Reshaping a minibinder against RecX

Our target is the regulatory protein RecX from a Rhodospirillaceae bacterium: MNKVKSKVITEESLRKSGLWYLEKYAASAHSLRQVLNRRVLKAMLVEDLDKDTCNHWIDCIIERFTKAGLLNDSEFAQAKASSLFKKGTSTQMIRSKLFDKGISGAIIDQVIADLHEDWNNPELKAAIRFSQRKRLGPFRQLHTRSEFNQRDLATMGRAGFSYEVAQKIINAINLQELENDDGY

We start from this 93-residue minibinder: SIVEKYALKAKKVETADELKKVATDYFKESVGASNLSDKSVKHFGDMLDEGIEFALKDIKTEPVATVAVNLIYDLDMPFEAGEEEDAEAAADQ

Folding the sequences together gives this model.
């Protein structure tokens, strides 16, 4: 009978950790892979582990969870984009954040298309929410708007809004003008 | 690092009470070394309580030290979720 070496990190322990993580957090396949890989890297500081063996275990776990429906990049991306949109995140920034989570270009394109089907002029809606939260343009005191015009345009640009959208928001008189049907 | 320090301590635990103490001490030191919001601190505290609950079940069939070490690593996993907000905060400065 061969003596089995007791290890803290095993395929089973990684799988249990992955399940617990997914019960707490939505994740893309890439994000869960990174989480499990970091756990292995930290364990290697105090335990003699074979990195290639652990990588193989992680690959198997990701494949198994995907087949079981516990990981679904399309569902993750849709939920993440909806949340970001409601916070006033531009579509350019939504694409960037989904890309950083390892979401494919095809899924990203579909998620953005779905926003346009679900909302009339979603980019303008996001820009209004962003400007309200940051108190830009028409959401400033009247006497300060001219002084901050160029800074507010630059802030919108850094957030990923086009010049056309940024200019429409920052130069508007009030919120009601922005909510008219011609551009809203 | 904090996680390495507490993983090494966890290897030496022999009882459920020692397991709870090492995990709680890890949480306190990690929160103390971080600039976490009150909401995040509460979230990680809730995870600590749940993690201990699962660990107390696991030690009925697994070695206490093994369960304790895995608990420390599991409690460290969520810091991936915080990197995105940290990057946005830095960009706003």

The site is mostly helical. The target offers an aromatic patch of Trp20, Tyr21 and Tyr25, positive charges at Lys24, Arg38, Arg39 and Lys42, and small hydrophobic side chains at Val8, Ala43 and Val46. The binder meets them mainly with its third and fourth helices. Every structure and outcome I describe is computed, and none has been checked by experiment. Each step modifies the best design so far, which I'll call the template.

We begin with p.Glu62Tyr, in a binder loop where the glutamate just grazes the target's Lys16. If I had to sum up the prediction in a word, it'd be neutral. The tyrosine finds no lasting contact, so this position probably contributes little with either side chain. We keep the template.

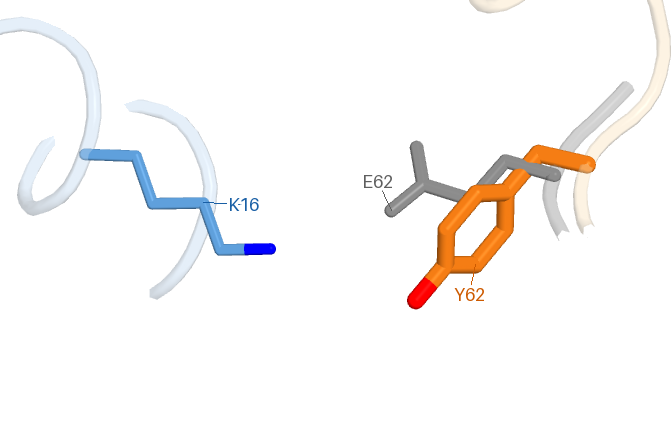
Here is p.Glu62Tyr beside target Lys16, with the old side chain gray, the new one orange and the target blue. These views use one predicted model apiece and draw its polar contacts as dashes; the text follows the consensus of the predictions, so the two can differ.

Next is p.Glu50Lys, in the third helix. The glutamate forms a salt bridge with the target's Lys24, but also lies near the like charge of its Glu23. Predicted affinity for this variant goes down sharply. The lysine rests against target Trp20, and the bridge is gone. I suspect we have traded attraction to Lys24 for repulsion, which outweighs any relief near Glu23.

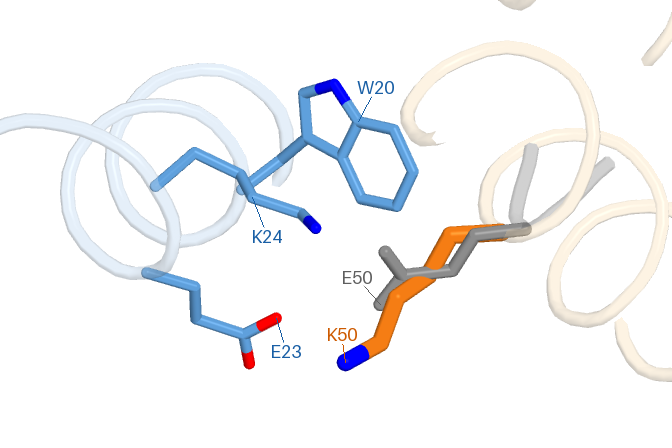
The replacement p.Glu50Lys is shown with target Trp20, Glu23 and Lys24.

Now take p.Lys11Asn, in the first helix, where the lysine only brushes the target's Val46. If tested, it is expected to come out far behind the template. The variant has no reliably modelled position on the target. So faint a contact doesn't explain that, though asparagine is a poor helix former and might unsettle the binder itself.

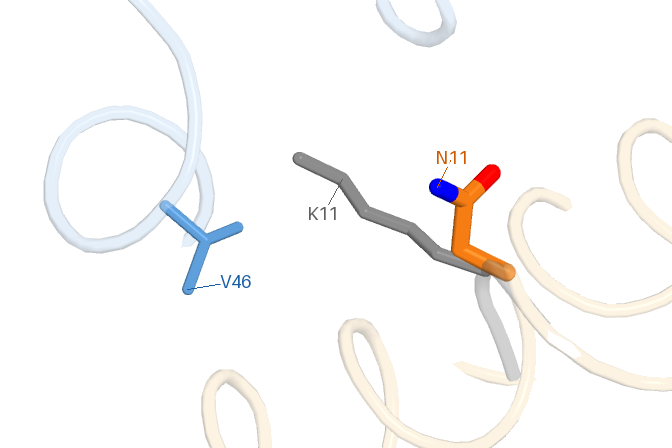
Here p.Lys11Asn is overlaid on the template's pose, near target Val46.

With p.Asp74Trp we reach the fourth helix. This aspartate has three partners on the target: it hydrogen-bonds to Ser17, lies against Trp20 and pairs with Arg39. What happens to predicted binding is that it falls steeply. No trustworthy arrangement of the complex emerges. Most likely a bulky, uncharged ring can neither fit this polar spot nor satisfy the arginine.

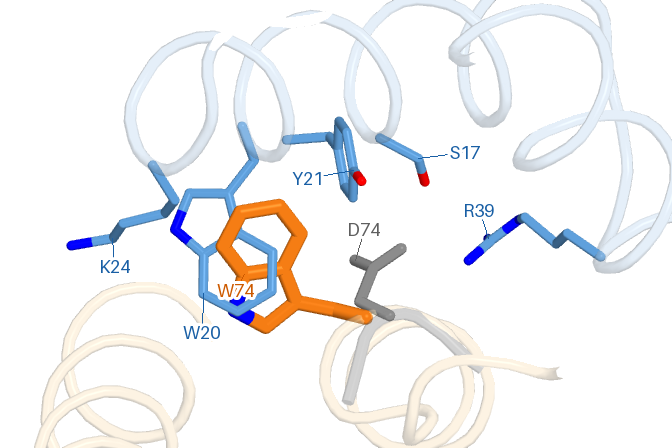
Laid onto the template's pose, p.Asp74Trp appears among target Ser17, Trp20, Tyr21, Lys24 and Arg39.

The step p.Glu50Gln returns to the glutamate between the target's Glu23 and Lys24, keeping its shape and removing its charge. In a word, the prediction is worse. The binder shifts, and the glutamine hydrogen-bonds to target Trp20 and Lys24. Those neutral bonds apparently don't make up for the salt bridge.

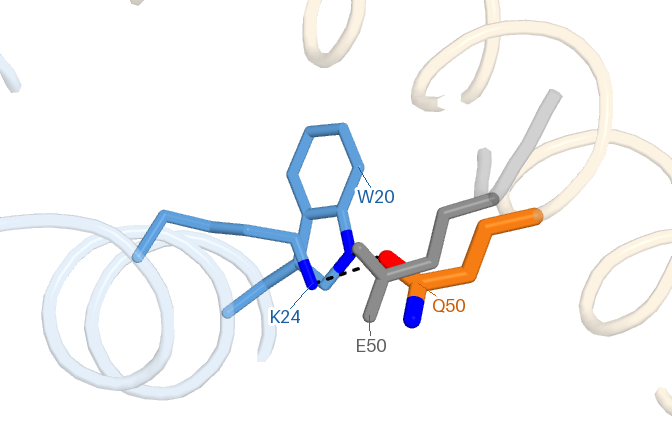
This view shows p.Glu50Gln with target Trp20 and Lys24.

Then comes a pair, p.Glu50Gln/p.Tyr73Trp, which repeats that replacement and enlarges a fourth-helix tyrosine lying against the target's Arg39 and Ala43. Predicted affinity goes down. The tryptophan keeps both contacts and adds target Lys42 and Val46, while the glutamine bonds only to target Trp20. Since the glutamine alone also loses ground, I can't blame the tryptophan, but its wider reach doesn't rescue the pair.

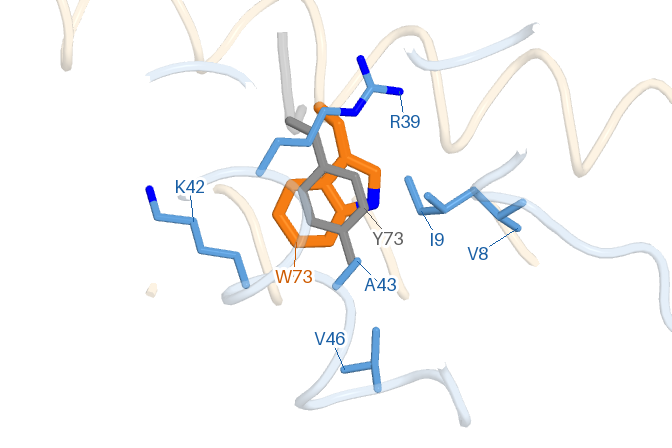
The p.Tyr73Trp replacement is drawn with target Val8, Ile9, Arg39, Lys42, Ala43 and Val46.

Back in the first helix, p.Leu8Met changes a leucine that leans on the target's Val46. Put to the test, it is expected to finish about level with the template. Methionine leans on the same valine, so either hydrophobic side chain seems adequate. The leucine stays.

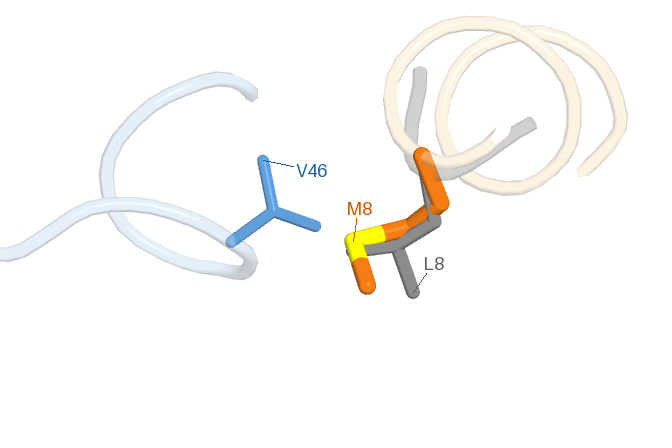
Here p.Leu8Met sits beside target Val46.

What about p.Asp58Tyr? This third-helix aspartate makes only glancing contact with the target's Lys16. What modelled binding does here is drop a long way. The binder can't be placed with any certainty, and the old contact doesn't tell us why.

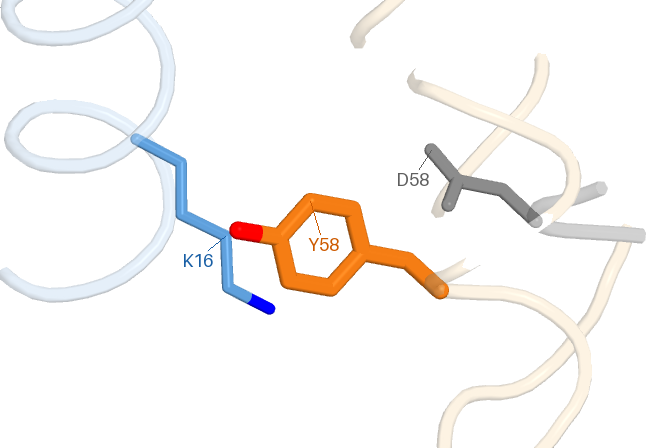
The p.Asp58Tyr variant is superimposed on the template's pose, with target Lys16.

Still working from the starting design, we try p.Tyr73Leu, replacing the ring that rests on the target's Arg39 and Ala43. My one-word summary of the prediction is better. Leucine touches both and reaches target Lys42 as well. The binder shifts: its Asn70 gains a backbone hydrogen bond with target Arg39, its Glu84 pairs with target Lys87, and its Pro78 moves from target Tyr25 to Val35. Perhaps a compact hydrophobic side chain lets the helix settle more comfortably. This becomes the template.

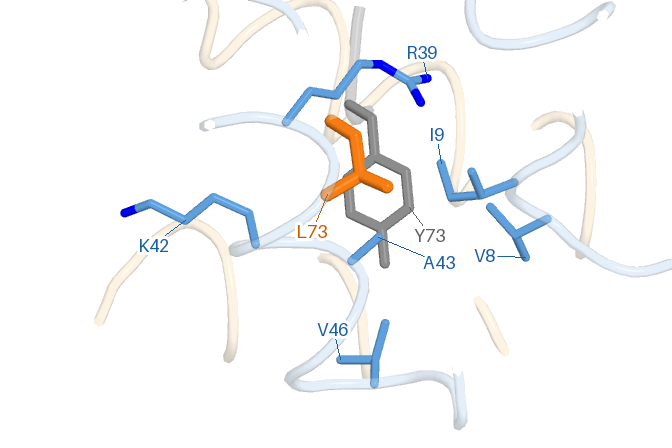
Around p.Tyr73Leu are target Val8, Ile9, Arg39, Lys42, Ala43 and Val46.

On that template we make p.Glu50Thr. The glutamate still bridges to the target's Lys24, and now also touches and hydrogen-bonds to its Trp20. Computed affinity goes down. Threonine hardly reaches either residue, and the binder moves, gaining other contacts with Trp20 but losing some with target Tyr25, Val35 and Lys87. Taken with lysine and glutamine, this suggests the position needs a negative charge that can reach Lys24.

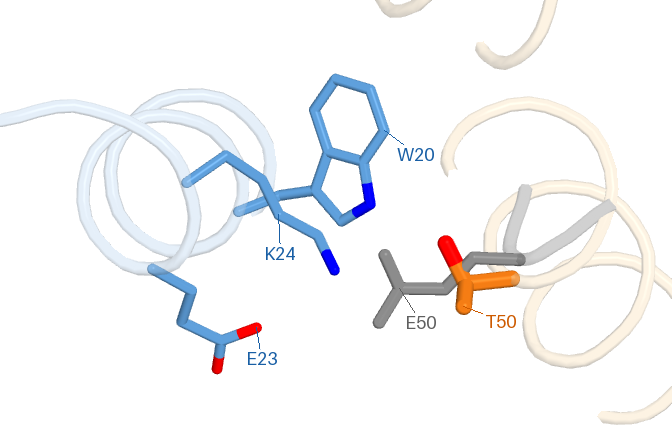
We see p.Glu50Thr with target Trp20, Glu23 and Lys24.

The next step is p.Glu4Lys/p.Val69Thr. The glutamate, in the first helix, touches the target's Leu45, and the valine, in the fourth, touches its Val8. If this pair is tested, the prediction is that it comes out ahead of the template. Both new residues keep the same partners. Elsewhere, binder Met77 gains contact with target Arg39, binder Pro78 returns from target Val35 to Tyr25, and the bridge to target Lys87 is lost. These contacts offer no clear explanation, and I can't credit either replacement alone. Both go into the template.

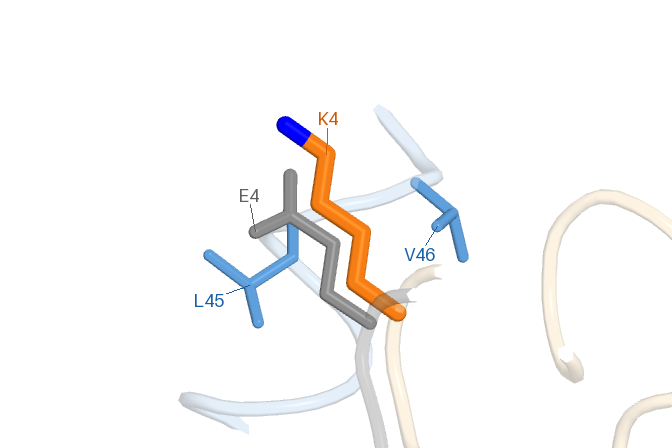
The p.Glu4Lys replacement appears with target Leu45 and Val46.

Now consider p.Asp74Asn, a neutral look-alike for the aspartate that engages the target's Ser17, Trp20 and Arg39. What happens to predicted binding is that it goes down. Asparagine keeps the first two contacts, but has a backbone hydrogen bond with Arg39 in place of the salt bridge. The binder shifts, and its Asn70 and Leu73 lose their hold on that arginine. The charge probably helps organize this whole cluster.

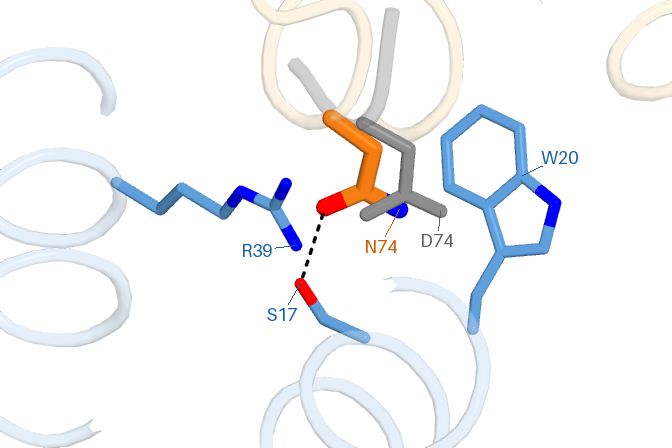
This is p.Asp74Asn with target Ser17, Trp20 and Arg39.

In the third helix, p.Met47Arg replaces a methionine nestled against the target's Trp20, Lys24 and Tyr25. The word for this prediction is worse. Arginine still touches Trp20 and Lys24, and bonds to the Trp20 backbone, but it misses Tyr25, and binder Glu50 loses its salt bridge. A positive charge beside target Lys24 plausibly disturbs that pairing.

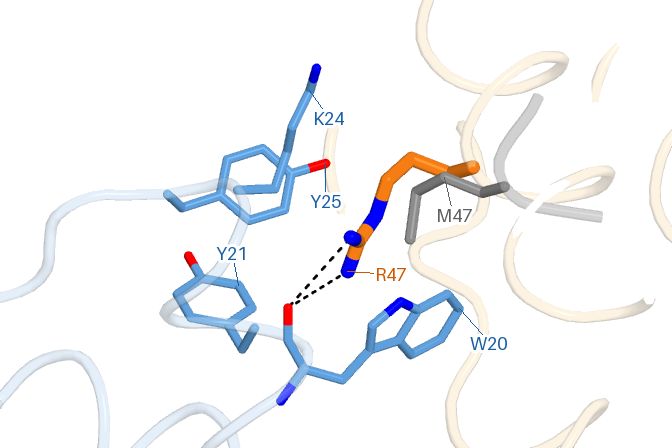
Target Trp20, Tyr21, Lys24 and Tyr25 are drawn around p.Met47Arg.

With p.Asp74Glu, the binder's partner for target Ser17, Trp20 and Arg39 keeps its charge and grows by one carbon. Predicted affinity drops a great deal. Glutamate retains all three partners, salt bridge included, yet binder Asn70 loses backbone hydrogen bonds with target Val8 and Arg39, and binder Met77 comes off that arginine. My reading is that the extra length is accommodated at the neighbours' expense.

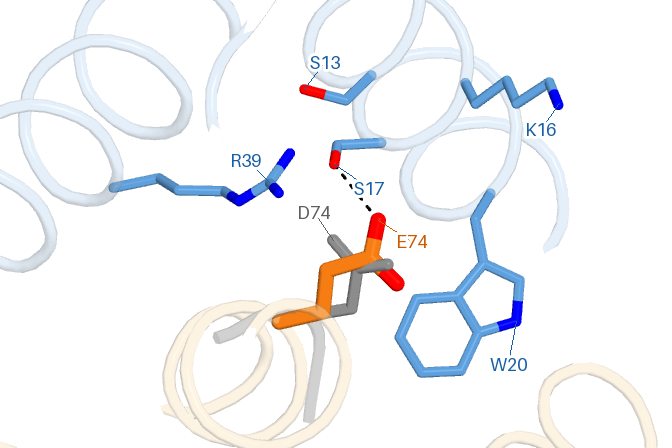
Here p.Asp74Glu lies among target Ser13, Lys16, Ser17, Trp20 and Arg39.

One turn along the fourth helix, p.Pro78Phe replaces a proline that rests on the target's Tyr25. In a test, it would be expected to come out ahead of the template. The phenylalanine contacts target Trp20, Tyr21, Lys24 and Tyr25. Binder Ala81 and Glu85 also reach Tyr25, and binder Pro63 meets target Ser6, though binder Met77 leaves target Arg39. The ring likely fills out the aromatic patch, and removing a proline may also steady the helix. We keep it.

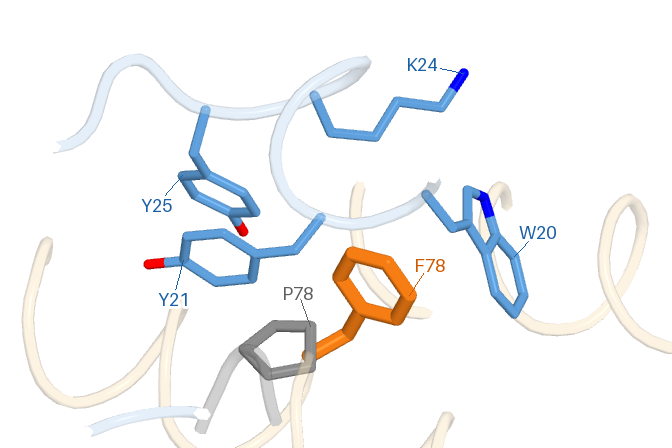
The replacement p.Pro78Phe is shown with target Trp20, Tyr21, Lys24 and Tyr25.

That makes p.Glu4Lys/p.Val69Thr/p.Tyr73Leu/p.Pro78Phe the best design overall, with a confidently modelled interface and far better predicted binding than the start. Its sequence is: SIVKKYALKAKKVETADELKKVATDYFKESVGASNLSDKSVKHFGDMLDEGIEFALKDIKTEPVATVATNLILDLDMFFEAGEEEDAEAAADQ

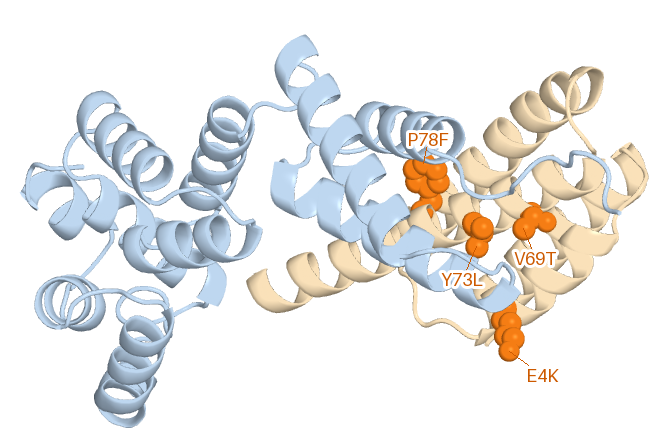
The whole final complex has the target in pale blue and the binder in pale orange, with side chains that differ from the start as orange spheres.

So what does this target want? The predictions favor two well-placed acids on the binder: glutamate at 50 for the target's Lys24, and aspartate at 74 for its Ser17 and Arg39, where both charge and length appear to matter. Around them they favor hydrophobic side chains, with methionine at 47 and phenylalanine at 78 on the aromatic patch, and leucine at 73 against target Arg39, Lys42 and Ala43. Binder Asn70, never itself replaced, supplies hydrogen bonds to target Val8 and Arg39 that look worth protecting. Lysine at 4 and threonine at 69 are supported only as a pair, while position 8 accepts leucine or methionine.

The predictions argue against neutralizing either acid, enlarging residue 74, or putting a positive charge at 47 or 50. They also favor keeping the binder's Lys11 and Asp58, which scarcely touch the target in the starting design. Light contact is no guarantee that a residue is free to change.